User: My starting design is a 92-residue minibinder against a Kwoniella peptide chain release factor N(5)-glutamine methyltransferase. How does it sit?

Target: MLGLRSSSSLTRISRIQRLRTPVSSRKYSTSQLDHVQTLLRNSELSEEDAINELRWITQEVREKAIRQISRGRMPEVEDDSIAEKVERRGKGEPIQYILGTTDFGPLTIQCRRPVLIPRPETAHLTQQLSSLILSSIPPLSSRDRPSAPLNILDLCSGTGCIGLLLAKLNPLSSVTGIDNSPVAVQLGMINARDSHLDDRVKFKYGNLFSTDPTSLLSSNGKYGMIISNPPYVPYSQYQALPASVKEYESPNALLGDGLDDKEGKGLKYYERIAEILPDLLFDQEELKVQGWKGVPRLALEIGRGQTGDAVDIVKSSKGGLIGKMEVWKDQFGVERMVVGWGK

Binder: YDERHRDLREALAYRLRNITDETDLALYLAFAAHVGAYDRDRTPENRRKLRRIAKRLRSLLDKESDAGSSESTREQKRRMKRAVRAILRALE

Backbone model:
């Protein structure tokens, strides 16, 4: 399935499309050709995209029907039809909401409007972070093994994809996901259950900007590590996003300065996280005592052009908890994550 | 109708798992959805819609060539044809 990349790098030139190009030598029914034409109303799709997505929609409808029939039920006419799904896609709805899932590393993650759709660069960087965590475990001796799970906070968890992937790839981790959207929290719980990770990954409602940041703690207290893909898009860049993003994914999950600040740089979440680090992270000596020396304390996804500001914010974080820092690039060479270790 | 429903579900599930023709698949899926609509609301309108789509599916099954089909595929189609005909009789 084609993942939707973040933002403006995927500009399509669909208006030049040759609508009267002869049908390829492959055999297509009249119904299939009508569906392809409906899909092509979405200017973001090529003819090849539309053909592939029709196949994916058809397969999803088939698989859902088989599951329902196996349970003694039959599909709904309106909600389960190929035509209904094709119409939604032609109007601009993201394919991941229509299919109901997307891949995220080895995981299949349920996607539900308006919760942010997991991005492939987020999966790439999360896997890199997971490898780093795994390499911090002594290779040969159980005597040197950590005495407790690595307690990880996933701030602005959305679908839960980051925390779930970390837990999937790092069996000695425990994750708390926090989001201020009840829909996102519920979806994260569903995804944890689907992935068989609900014993180690929990989701709860929380407001990052609450006056009492201890409300963000787990039942086990402070965390060893924080990861976040927060809203970070400035309003000026938000306006250039594809319609499929702006009209379907929550602006609260995208805008880094909130709905009302049209002049900011998208940095408010980074600033807030930096302000409350001492309330959320246990000290570095406790991390070392638990056997987790060498893991980073903070990993933040960042947007294009934010690297300098994000590094400065983390460097100046309250309590002086972060020392060494790295900036990681995604698979497309874009600076996408700031990673910080304790002092 | 109800007494034929299990045989219908089994025939449908078996056919849906194995069908490769996307146009035919869409007709089977539409049929299953109309069965569902009638199951949930037994109005004359829903019965008429179900009968209409069932007749389209029967016509497809009656006209299909078995040339080149495996014996498993032919048996699936015969089972499906019997199930559709039984449902049509039950809806008269």
């Amino acid at each position: 399935m084609l993942g939707l990349r973040s933002s403006s790098s995927l500009t399509r030139i669909s208006r030049i499309q040759r609508l009267r190009t002869p049908v390829s030598s492959r055999k297509y029914s009249t119904s299939q050709l009508d569906h392809v034409q409906t899909l092509l109303r979405n200017s973001e799709l090529s003819e090849e995209d539309a053909i592939n997505e029709l196949r994916w929609i058809t397969q999803e409808v088939r698989e859902k029907a088989i599951r329902q029939i196996s349970r003694g039920r039959m599909p709904e006419v309106e909600d389960d039809s190929i035509a209904e799904k094709v119409e939604r896609r032609g109007k601009g709805e993201p394919i991941q909401y229509i299919l109901g899932t997307t891949d995220f590393g080895p995981l299949t993650i349920q996607c539900r409007r308006p919760v942010l759709i997991p991005r492939p660069e987020t999966a790439h960087l999360t896997q890199q972070l997971s490898s780093l965590i795994l390499s911090s475990i002594p290779p040969l001796s159980s005597r040197d093994r950590p005495s407790a799970p690595l307690n990880i906070l996933d701030l602005c968890s959305g679908t839960g994809c980051i925390g779930l992937l970390l837990a999937k790839l790092n069996p000695l981790s425990s994750v708390t996901g926090i989001d201020n959207s009840p829909v996102a929290v519920q979806l994260g719980m569903i995804n944890a259950r689907d992935s068989h990770l609900d014993d180690r990954v929990k989701f709860k409602y929380g407001n990052l900007f609450s006056t009492d940041p201890t409300s963000l703690l787990s039942s086990n207290g402070k965390y060893g590590m924080i990861i976040s893909n927060p809203p970070y898009v400035p309003y000026s860049q938000y306006q250039a996003l594809p319609a499929s993003v702006k009209e379907y994914e929550s602006p609260n999950a995208l805008l880094g300065d909130g709905l009302d600040d049209k002049e900011g740089k998208g940095l408010k979440y980074y600033e807030r996280i930096a302000e409350i680090l001492p309330d959320l992270l246990f000290d570095q000596e406790e991390l070392k005592v638990q056997g987790w020396k060498g893991v980073p304390r903070l990993a933040l996804e960042i947007g294009r052009g934010q690297t300098g500001d994000a590094v400065d914010i983390v460097k100046s974080s309250k309590g002086g908890l972060i020392g060494k820092m790295e900036v990681w690039k995604d698979q497309f060479g874009v600076e996408r994550m700031v990673v910080g270790w304790g002092k | 109708y109800d007494e034929r429903h299990r045989d219908l579900r089994e025939a449908l599930a078996y056919r849906l798992r194995n069908i490769t023709d996307e146009t035919d698949l869409a007709l089977y899926l539409a049929f299953a959805a109309h069965v569902g609509a009638y199951d949930r609301d037994r109005t004359p309108e829903n019965r008429r819609k179900l009968r209409r789509i069932a007749k389209r599916l029967r016509s497809l099954l009656d006209k299909e060539s078995d040339a080149g089909s495996s014996e498993s595929t032919r048996e699936q189609k015969r089972r499906m044809k019997r199930a559709v005909r039984a449902i049509l009789r039950a809806l008269e």

Model: Binder helix 1 lies against target I66, I69 and M74, while helix 2 runs from target S29 and Q32, past V61, to the P75–V77 loop. The backbones of binder L16 and I19 hydrogen-bond to target R62, and binder R40 forms a salt bridge with target E76. All structures and effects here are computed predictions, not measurements.

User: The first trial is A26→S + A33→M. Binder A26 has no steady contact, and A33 touches target V77. What happens?

Model: Little change is expected, so the parent sequence stays. S26 finds no partner, M33 shifts to target P75, and binder R40 loses its hydrogen bond to that proline's backbone.

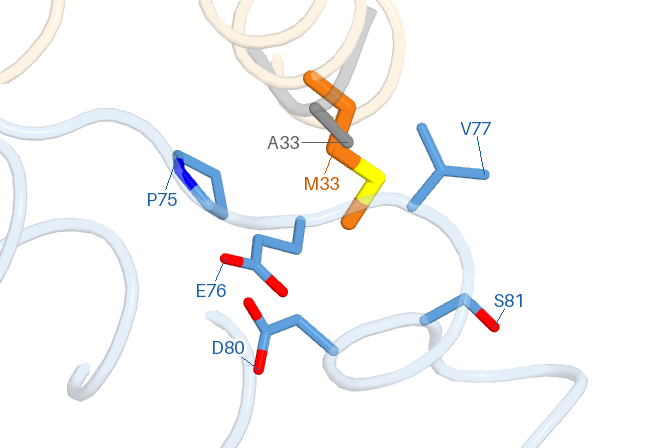
A33→M near target P75, E76 and V77, with the old side chain gray, the new one orange and target residues blue. Dashes in these pictures mark polar contacts in a single prediction; the text follows the consensus of the predictions, so the two can differ.

User: And L16→F + A33→L? Binder L16 rests on target I66, and A33 on V77.

Model: This pair is expected to hurt. F16 adds target A65 and I69, and L33 moves to P75 and E76, but binder R40 loses both its hydrogen bond and its salt bridge. Those losses may outweigh the extra packing.

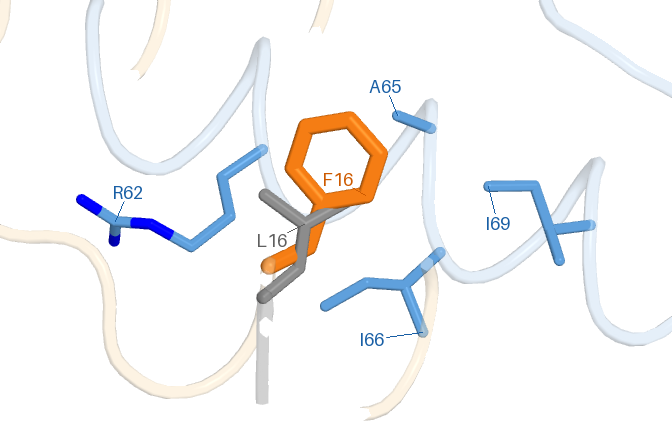
L16→F beside target R62, A65, I66 and I69.

User: What about H5→E, where the binder's histidine leans on target M74?

Model: It is expected to help, and joins the parent sequence. E5 has no steady target contact. Binder H34 gains target V77, while binder R9 and V35 ease off M74 and R40 loses its hydrogen bond. These contacts don't readily explain the gain.

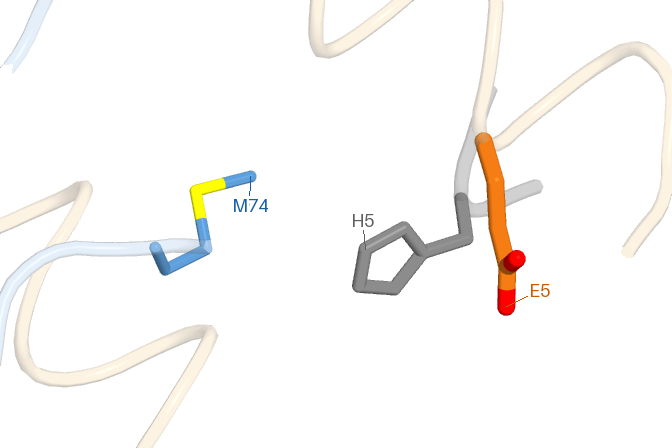
H5→E near target M74.

User: Next is A32→N + A33→F. Both binder alanines now touch target P75, and A33 also meets V77.

Model: Expect this to hurt badly. N32 keeps P75, but F33 moves to target E78 and S81. Binder L12, E22 and H34 lose their holds on target M74, Q32 and V77, respectively. Bigger side chains may fit poorly against this loop, though neither mutation is tested alone.

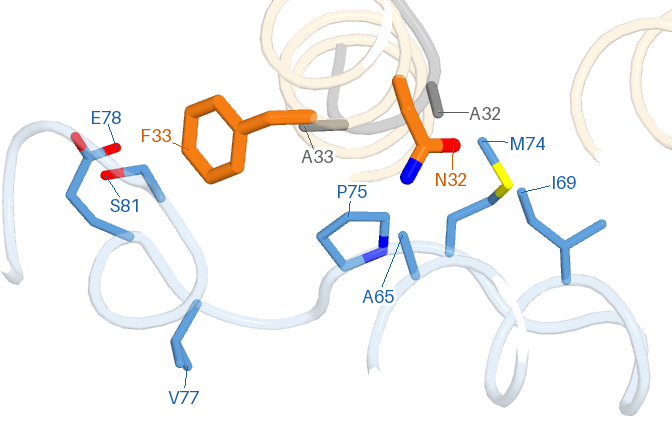
A32→N + A33→F around target M74, P75, V77, E78 and S81.

User: How about L12→K + A33→L? Binder L12 contacts target M74, and A33 lies against P75 and V77.

Model: Together they are expected to hurt severely, and no reliable bound arrangement emerges. Putting a charge against a hydrophobic patch is a plausible cause, but L33 may contribute.

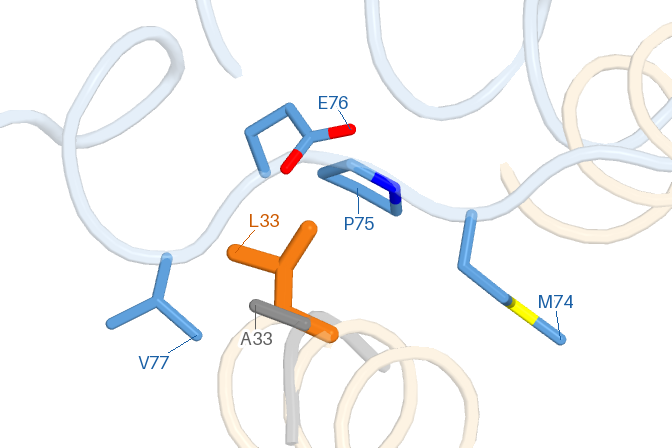
A33→L by target M74, P75, E76 and V77, with the variant laid onto the earlier design's pose.

User: Take E22→D + L29→M. Binder E22 hydrogen-bonds to target Q32, and L29 sits on V61.

Model: The combination is expected to hurt. D22 still touches Q32, but without the hydrogen bond, perhaps because aspartate is shorter. M29 trades V61 for target A65. Either change could be responsible.

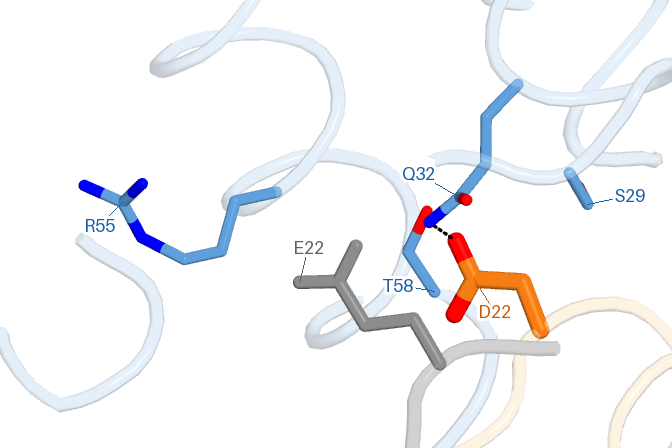
E22→D near target S29, Q32, R55 and T58.

User: What does H34→R do, given that binder H34 lies against target V77?

Model: That mutation is expected to hurt. R34 only grazes V77, and binder A33 loses target P75, despite added packing on target M74. A flexible, charged arginine probably covers valine less well than the compact ring does.

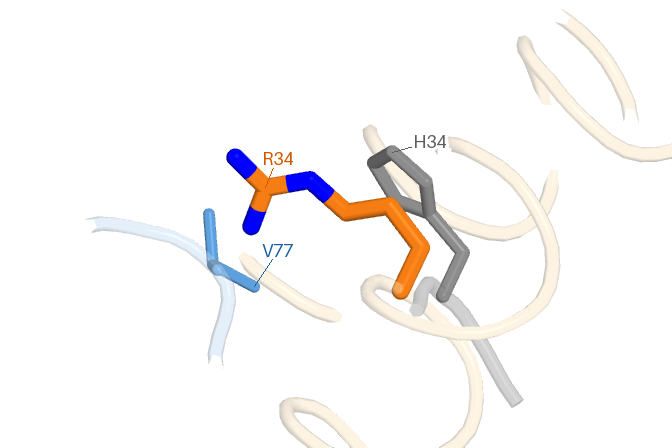
H34→R beside target V77.

User: And I19→V + H34→R? Binder I19 bonds through its backbone to target R62, and H34 contacts V77.

Model: These are expected to hurt as well. V19 preserves the backbone bond, while R34 leaves V77 and just brushes target E78. Since H34→R is unfavorable alone, it could account for the result.

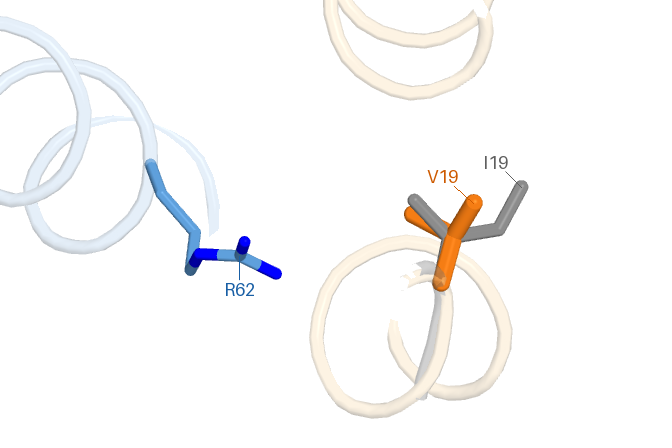
I19→V near target R62, with the old binder laid onto the new pose.

User: Consider A26→E + A67→E. Neither binder alanine has a steady target contact.

Model: They are expected to help, and both enter the parent sequence. E26 hydrogen-bonds to target S31 and H35 and rests on I82. Binder L29 also gains I82, and binder E22 forms a salt bridge with target R26. Glutamate at binder position 26 seems to reach polar partners that alanine and serine cannot. E67 stays out of contact, although its share isn't isolated.

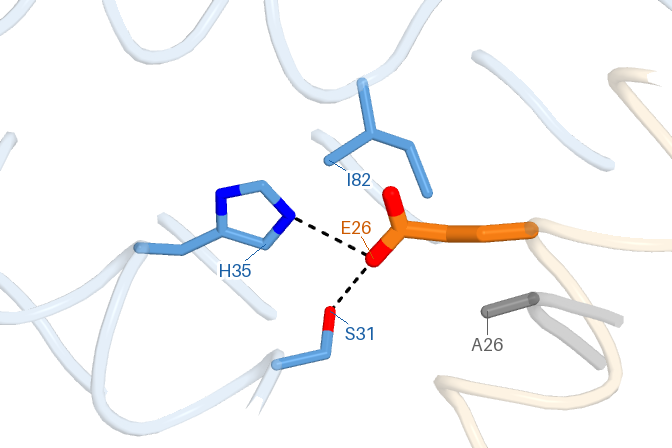
A26→E beside target S31, H35 and I82.

User: Then L12→W + E26→K? Binder L12 touches target I69 and M74, and E26 has those hydrogen bonds.

Model: This trial is expected to hurt greatly, with no trustworthy pose predicted. Tryptophan may crowd the leucine's site, and lysine cannot accept hydrogen bonds as glutamate does. Their effects can't be separated.

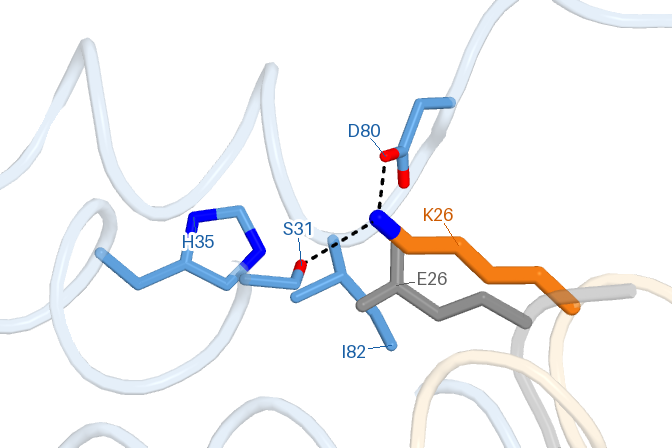
E26→K near target S31, H35, D80 and I82.

User: What of A13→V + E22→F? Binder A13 skims target I66 and I69, while E22 pairs with target R26 and Q32.

Model: The pair is expected to help and is carried forward. V13 settles on I69. F22 gives up the polar bonds but nestles among target S31, Q32, H35, L54, T58 and I82, while binder E26 loses I82. Burying a ring in this partly hydrophobic pocket probably repays the lost bonds, though V13 may share the credit.

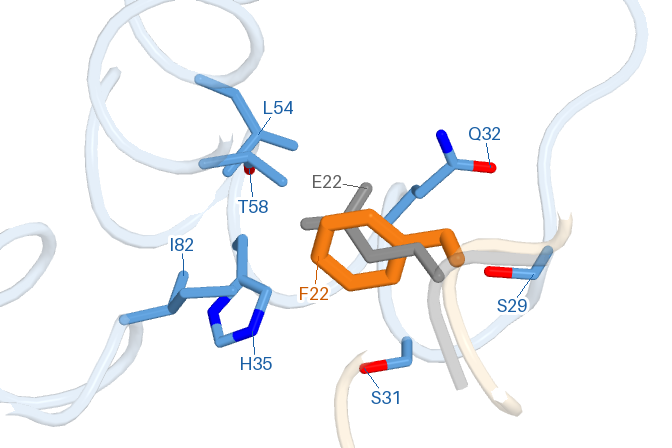
E22→F among target S31, Q32, H35, L54, T58 and I82.

User: How does R9→I + H34→Y fare? Binder R9 lies along target I69 and G72, and H34 meets V77.

Model: It is expected to hurt considerably. The binder shifts: I9 keeps only G72, and Y34 scarcely reaches V77. Binder L16 and R17 leave target I66, and L16 loses its bond to target R62. The original residues may help keep both helices seated.

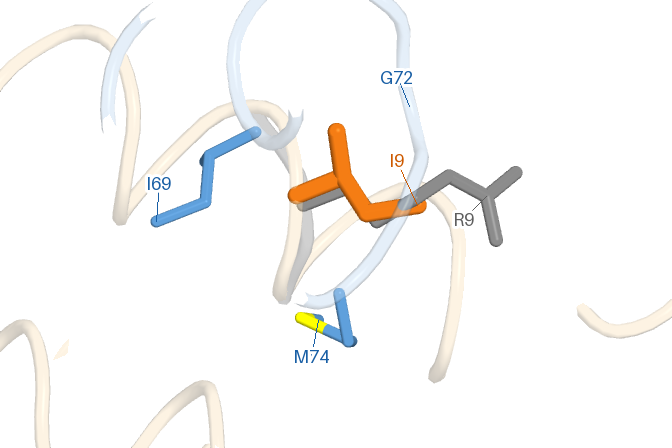
R9→I near target I69, G72 and M74, with the old binder laid onto the new pose.

User: And V35→T? Binder V35 only brushes target M74.

Model: No real difference is expected, so valine stays. T35 has no steady contact, suggesting that light touch matters little.

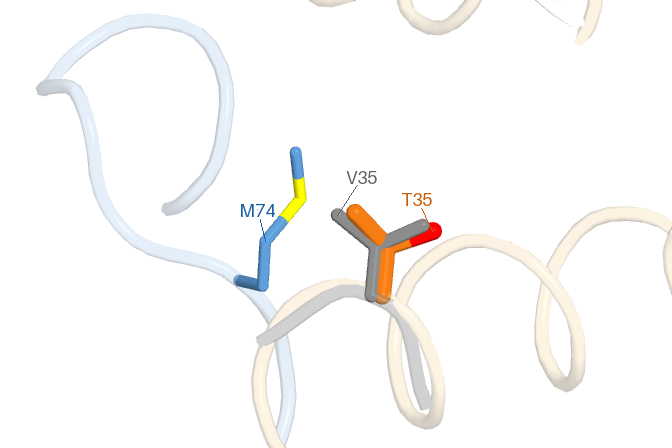
V35→T near target M74.

User: What about V35→K, replacing that same lightly touching valine?

Model: This is expected to be neutral too, leaving the parent sequence unchanged. K35 grazes target M74, and the interface edge probably leaves room for its charge.

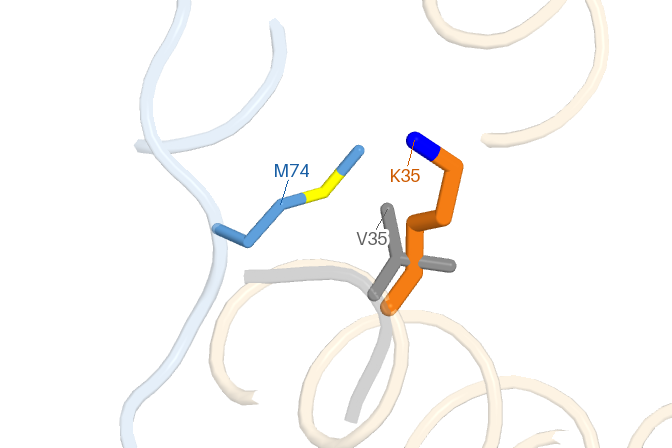
V35→K near target M74.

User: Which design comes out best, and what does this target want?

Model: The best carries H5→E + A13→V + E22→F + A26→E + A67→E. It is predicted to bind far better than the start, with a confidently modelled interface.

Final sequence: YDERERDLREALVYRLRNITDFTDLELYLAFAAHVGAYDRDRTPENRRKLRRIAKRLRSLLDKESDEGSSESTREQKRRMKRAVRAILRALE

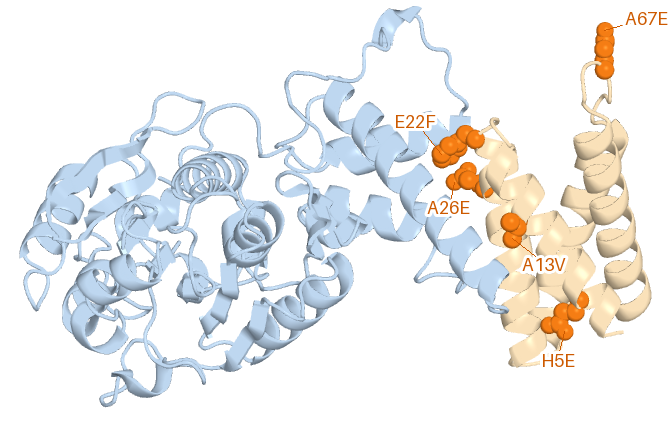
The final complex, with the target pale blue, the binder pale orange and side chains that differ from the start as orange spheres.

On binder helix 1, the predictions favor moderately sized hydrophobic residues, L12, V13 and L16, against target I66, I69 and M74, with binder R9 alongside. Target R62 holds the backbones of binder L16 and I19.

On helix 2, they favor an aromatic F22 in the pocket by target L54 and I82, E26 hydrogen-bonding to target S31 and H35, and L29 on target V61 and I82. The target's P75–V77 loop suits the binder's small A32 and A33, its H34 ring and its R40 salt bridge. Binder position 35 is tolerant, and glutamate is preferred to histidine at 5.

They argue against arginine at binder position 34. From paired mutations only, they also caution against lysine or tryptophan at 12, lysine at 26, and leucine or phenylalanine at 33.